# Designing an antibody against a mycobacterial recombinase

The target, from a Mycobacterium tyrosine-type recombinase/integrase: YPKQPPRPAGDDVWQAALAKADRRIELMIRLAGEAGLRRAEAAQAHTGDLMDGGLLLVHGKGGKRRIVPISDYLAALIRDTPHGYLFPNGTGGHLTAEHVGKLVSRALPGDAT

The starting antibody Fv: VH: EVKLQESGGGLVQPGGSLKLSCATSGFTFSYYEMYWVRQTPEKRLEWVAYINPDGDNKYYPDTVKGRFTISRDNAKNTLYLQMSRLKSEDTAMYYCARGEDTFGMDYWGQGTTVTVSS VL: DIVLTQSPSSLSASLGDTITITCHASQNIWIFVSWYQQKPGNIPKLLIYKASNLHTGVPSRFSGSGSGTGFTLTISSLQPEDIATYYCQQNFEYPSTFGGGTKLEIK

Numbering runs sequentially along each chain. The heavy-chain loops meet a polar patch around target H46, D49, H59 and H83, plus a loop carrying T91 and G92. The light-chain loops cover hydrophobic target M51, L57 and I67, beside R65. All structures and binding effects here, however plausible, are computed rather than measured.

1. Could light-chain N91D, at a CDR-L3 position whose backbone hydrogen-bonds to target R65, give the antibody a tighter modelled hold? Yes, the predicted hold is tighter, making this mutant the incumbent, the design that subsequent substitutions build on. The backbone bond stays, while light-chain Y94 loses its bond to target G63. The contacts don't explain the gain, though a negative charge near R65 may help.

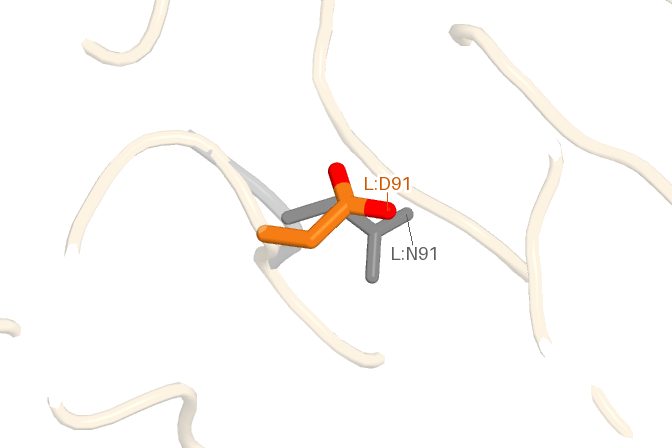
Light-chain N91D, with the old side chain gray and the new one orange; target residues, blue in close-ups, are too distant to appear here. Here and below, any dashes link polar atoms that lie close in one sampled model; only those that persist from model to model count as bonds in the text.

2. Does heavy-chain D101F improve complementarity? This CDR-H3 aspartate touches target H46 and hydrogen-bonds to H59, but sits near the like-charged D49. No, predicted binding worsens sharply. Phenylalanine lies against target H46, H59 and Y85 with no hydrogen bond, suggesting that a bulky nonpolar ring suits this polar spot poorly.

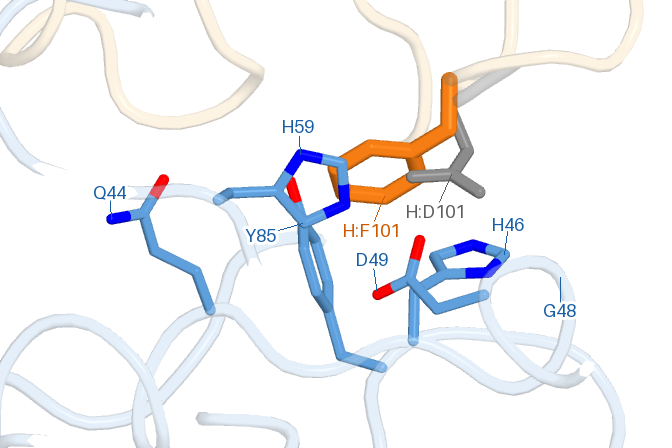
Heavy-chain D101F among target H46, D49, H59 and Y85.

3. Is heavy-chain D54Y, replacing a CDR-H2 hydrogen-bond partner of target N89, predicted to bind worse? Yes, computed binding is weaker. Tyrosine gives up that bond and rests against target T96 instead. The ring may be too large to make a useful polar contact along this loop.

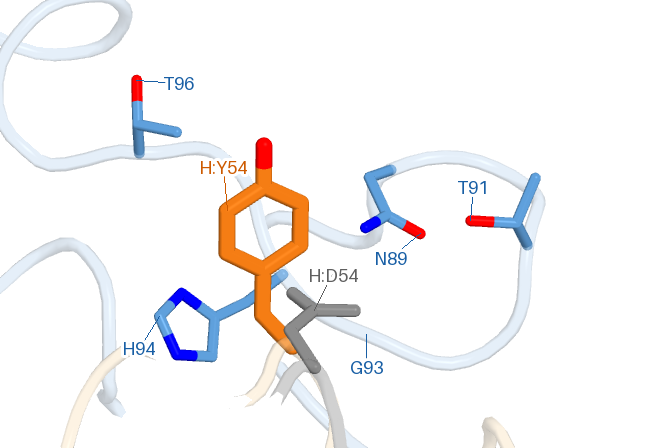
Heavy-chain D54Y beside target N89, H94 and T96.

4. Could heavy-chain E33D/N57R/M105L tighten the predicted hold? Of the outgoing residues, E33 grazes target Y85, N57 grazes target Q44, and M105 makes no lasting contact. Yes, the modelled hold is tighter, and this becomes the incumbent. Arginine lies along target Q44 and hydrogen-bonds to H94, while contacts at the other positions are unchanged. Its longer reach is a plausible contributor, but no substitution is tested alone.

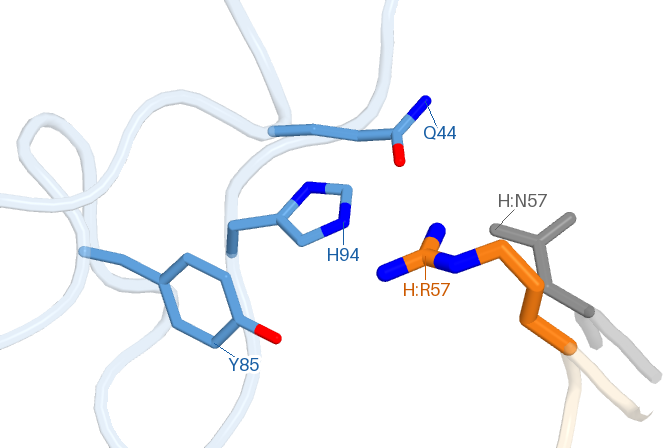
Heavy-chain N57R with target Q44, Y85 and H94.

5. Does heavy-chain D101N improve the fit where aspartate touches target H46, bonds to H59 and faces D49? Yes, predicted binding improves, and the substitution is kept. Asparagine nestles against target H46 and G48 and hydrogen-bonds to D49. A neutral amide of nearly the same size probably turns charge repulsion into a favorable pairing.

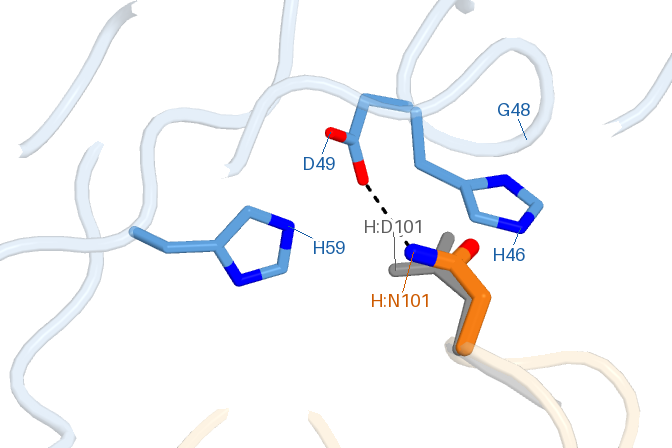
Heavy-chain D101N among target H46, G48, D49 and H59.

6. Is heavy-chain R57N/N101H with light-chain F32L expected to bind worse? The arginine engages target Q44 and H94, the asparagine H46, G48 and D49, and the CDR-L1 phenylalanine M51 and L57. Yes, far worse in the prediction. Histidine bonds to target D49 and H59, but heavy-chain N57 only brushes target Q44, leucine loses target M51, and heavy-chain E100 lets go of target H46. Any of these losses could contribute.

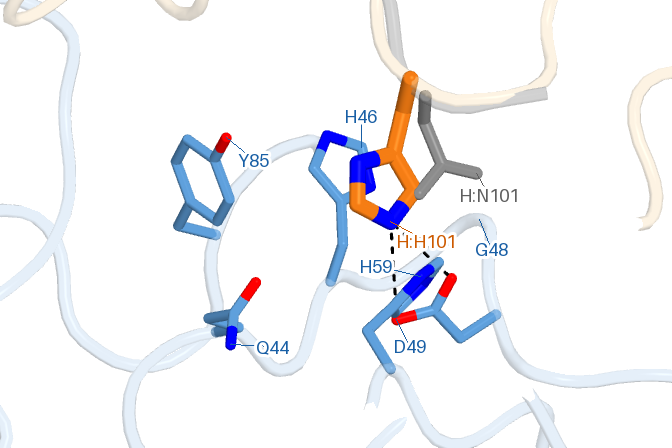
Heavy-chain N101H with target H46, D49 and H59.

7. Could heavy-chain P53L, where a CDR-H2 proline rests on target G92, strengthen the modelled grip? No, the predicted grip is much looser. Leucine reaches target Y85 and G93, but heavy-chain D54 loses its bond to target N89, and heavy-chain R57 switches its bond from target H94 to Q44. The compact, rigid proline may keep its neighbors in position.

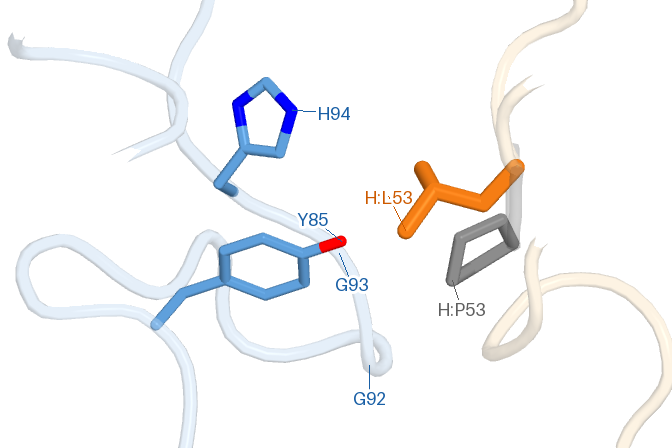
Heavy-chain P53L near target Y85, G92, G93 and H94.

8. Does heavy-chain N101K improve on asparagine's contacts with target H46, G48 and D49? No, computed binding worsens greatly. Lysine touches target H46, H59 and Y85 and bonds to H59 and the Q44 backbone, yet forms no salt bridge with D49. It seems to reach past the partner that the shorter amide meets directly.

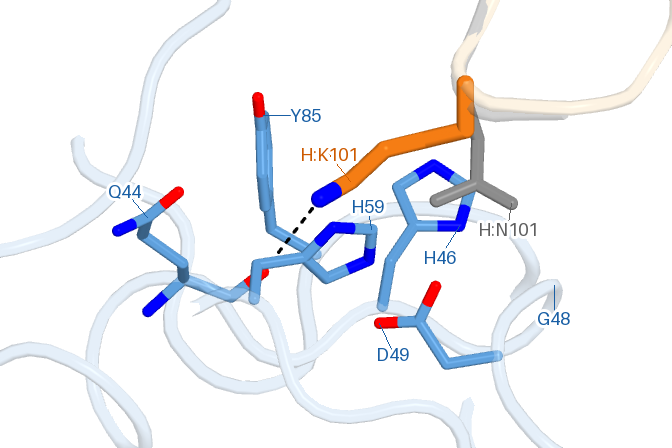
Heavy-chain N101K among target Q44, H46, D49, H59 and Y85.

9. Is heavy-chain S30T/Y31N/D54S predicted to bind worse? In CDR-H1, S30 bonds to the target T91 backbone, while Y31 bonds to the target G90 backbone and covers T91 and G92; the aspartate bonds to target N89. Yes, weaker binding is expected. Threonine and asparagine merely skim this loop, and serine finds no stable partner. Together they probably loosen the modelled attachment to the loop.

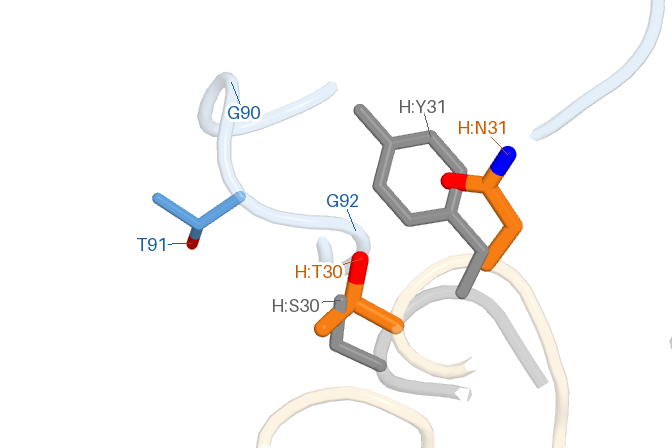
Heavy-chain S30T/Y31N beside target G90, T91 and G92.

10. Could heavy-chain S30Y/D54Q/N101R give a tighter predicted hold? The old residues hydrogen-bond to target T91, N89 and D49, respectively. No, the modelled hold is looser. Tyrosine covers target T91 and G92, glutamine bonds to the H94 backbone, and arginine forms a salt bridge with D49. However, heavy-chain Y31 and P53 lose contacts with the target loop, so the larger side chains may cost more in fit than they add.

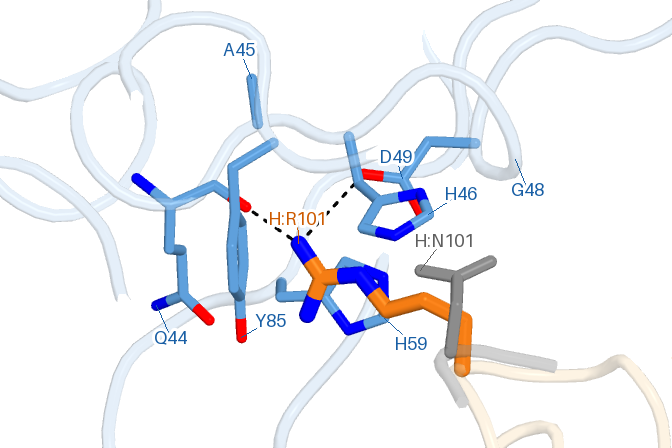
Heavy-chain N101R with target Q44, H46, D49 and H59.

11. Does light-chain F32R improve complementarity where phenylalanine lies on target M51 and L57? No, predicted binding is far worse. The mutant cannot be placed reliably on the target, so its contacts are unknown. Putting a charge against this hydrophobic patch is a likely problem.

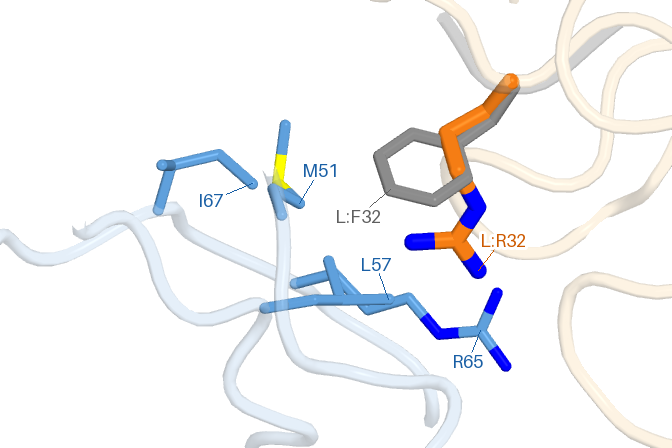
Light-chain F32R, laid onto the incumbent's pose, with target M51, L57, R65 and I67.

12. Is heavy-chain D54S/Y59N with light-chain F32Y expected to bind worse? The aspartate bonds to target N89, the CDR-H2 tyrosine covers G62 and G63 and bonds to the G63 backbone, and the phenylalanine touches M51 and L57. Yes, it is predicted to bind much worse. Light-chain Y32 preserves the ring's contacts, but serine disengages and asparagine hardly reaches the glycines. The heavy-chain losses look the likelier cause, though the added hydroxyl cannot be ruled out.

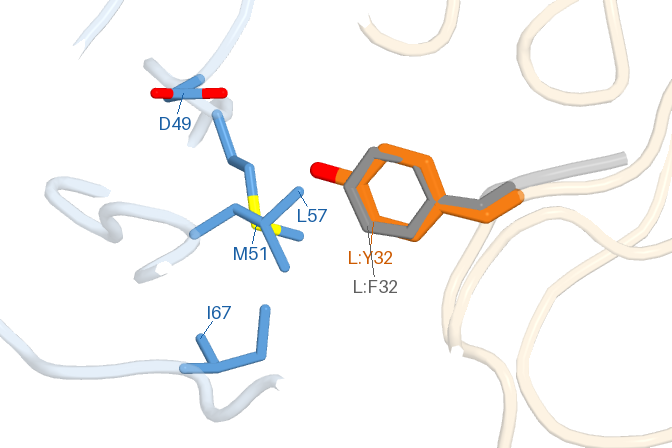
Light-chain F32Y near target D49, M51, L57 and I67.

13. Could light-chain W30V, replacing a CDR-L1 tryptophan that spans target M51, L55 and I67, tighten the computed hold? No, a looser hold is predicted. Valine reaches only target I67. Although hydrophobic, it is probably too small to cover this surface as the broad indole ring does.

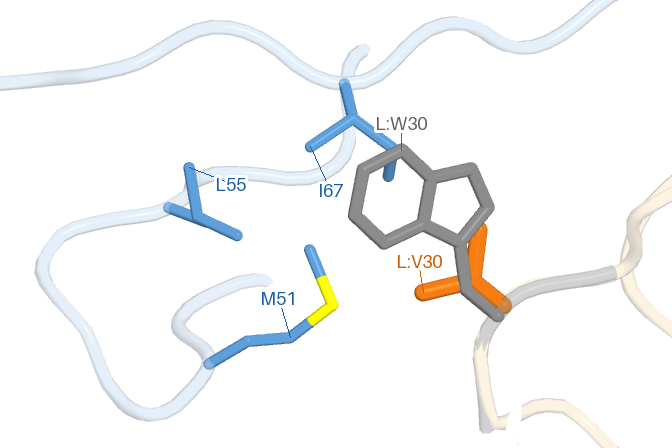
Light-chain W30V against target M51, L55 and I67.

14. Does light-chain W30L improve on the tryptophan's fit against target M51, L55 and I67? No, computed binding worsens sharply. No trustworthy bound arrangement emerges, so contacts cannot explain why. Taken with valine, the result suggests that a smaller aliphatic side chain is a poor substitute for the flat ring.

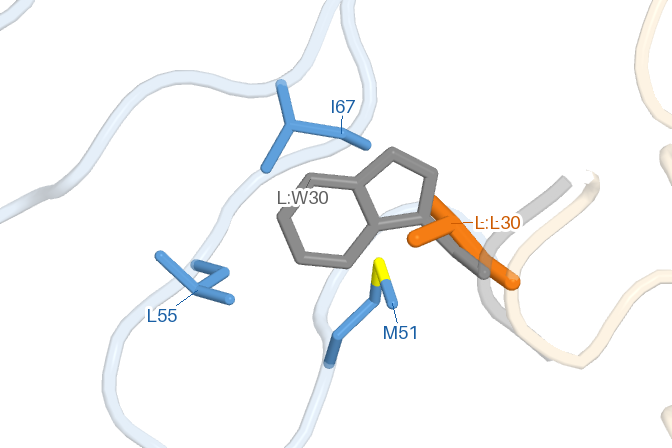
Light-chain W30L with target M51, L55 and I67.

15. Is light-chain E93F, at a CDR-L3 position that just grazes target G63 and R65, expected to bind worse? No, it is predicted to bind about equally, and the incumbent stays. Phenylalanine makes no persistent contact. Light-chain I31 and F32 gain hydrophobic contacts, while light-chain F92 loses its backbone bond to target R65. These shifts may cancel out.

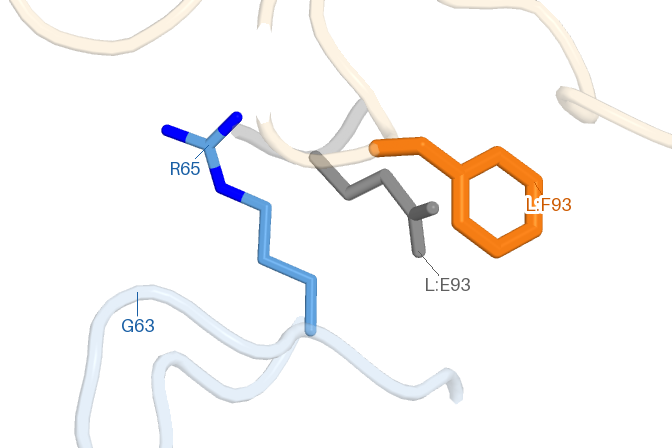
Light-chain E93F near target G63 and R65.

16. Could heavy-chain S30N/D54N with light-chain F92W give a tighter modelled hold? The serine bonds to target T91 and the aspartate to N89, while the CDR-L3 phenylalanine touches L57, R65 and I67 and bonds through its backbone to R65. Yes, the predicted hold is tighter, giving a new incumbent. Heavy-chain N30 keeps the target T91 bond and adds contact with G92, and heavy-chain N54 bonds to the target H94 backbone. Tryptophan extends to target R66 but loses the R65 bond. Heavy-chain Y31 also shifts toward target H46, G84 and Y85. Broader coverage and rearranged hydrogen bonds may both help, but the credit cannot be divided.

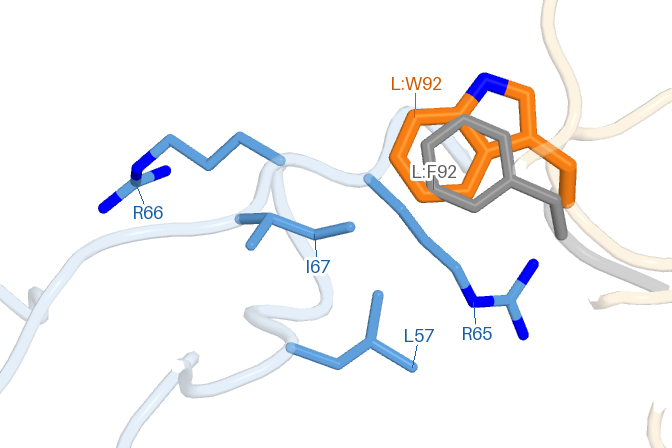
Light-chain F92W against target L57, R65, R66 and I67.

17. Does heavy-chain R57K/F103L with light-chain W30E improve complementarity? The arginine now bonds to target Q44 and the backbones of A40, H59 and G60, the CDR-H3 phenylalanine touches G48 and H83, and the tryptophan touches I67. No, predicted binding falls steeply. Lysine keeps only the target Q44 bond, leucine scarcely reaches H83, and glutamate sits against nonpolar I67. Lost hydrogen bonds, thinner packing and a misplaced charge could all contribute.

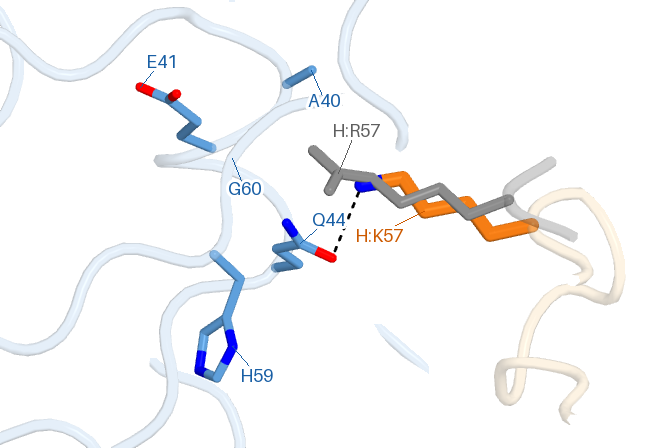
Heavy-chain R57K among target A40, Q44, H59 and G60.

The best design overall is mutant 16: VH: EVKLQESGGGLVQPGGSLKLSCATSGFTFNYYDMYWVRQTPEKRLEWVAYINPNGDRKYYPDTVKGRFTISRDNAKNTLYLQMSRLKSEDTAMYYCARGENTFGLDYWGQGTTVTVSS VL: DIVLTQSPSSLSASLGDTITITCHASQNIWIFVSWYQQKPGNIPKLLIYKASNLHTGVPSRFSGSGSGTGFTLTISSLQPEDIATYYCQQDWEYPSTFGGGTKLEIK

It carries heavy-chain S30N/E33D/D54N/N57R/D101N/M105L and light-chain N91D/F92W. Its interface is confidently modelled, and it is predicted to bind far better than the starting antibody.

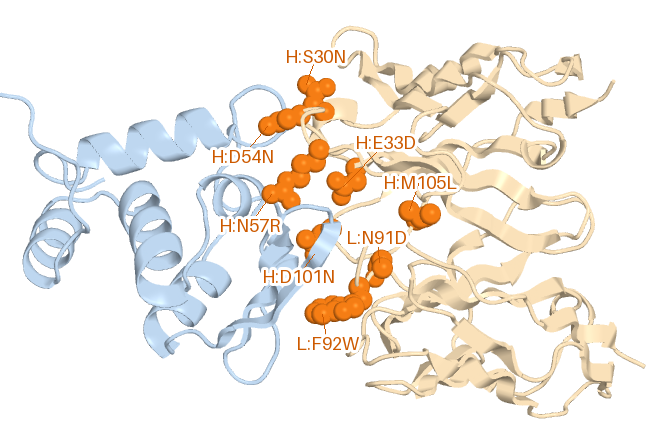
The final complex, with the target pale blue, the antibody pale orange and side chains that differ from the start shown as orange spheres.

At this target's polar patch, the predictions favor a compact, neutral hydrogen-bonding residue at heavy-chain 101. Asparagine beats aspartate beside target D49, and every mutant with something larger there fares worse. Nearby, heavy-chain E100 and F103 flank target H83. Heavy-chain R57 reaches target Q44 and neighboring backbone, and heavy-chain N30 and N54 bond to the target loop from T91 to H94, though these three are supported only in combination with other substitutions. Proline is preferred to leucine at heavy-chain 53, and combined mutants suggest keeping the tyrosines at heavy-chain 31 and 59.

Over target M51, L57 and I67, the predictions favor broad aromatic rings: light-chain W30, F32 and W92, with aspartate at light-chain 91 next to target R65. They argue against shrinking light-chain W30, putting arginine at light-chain 32, or placing bulky side chains at heavy-chain 54 and 101, even when these add contacts.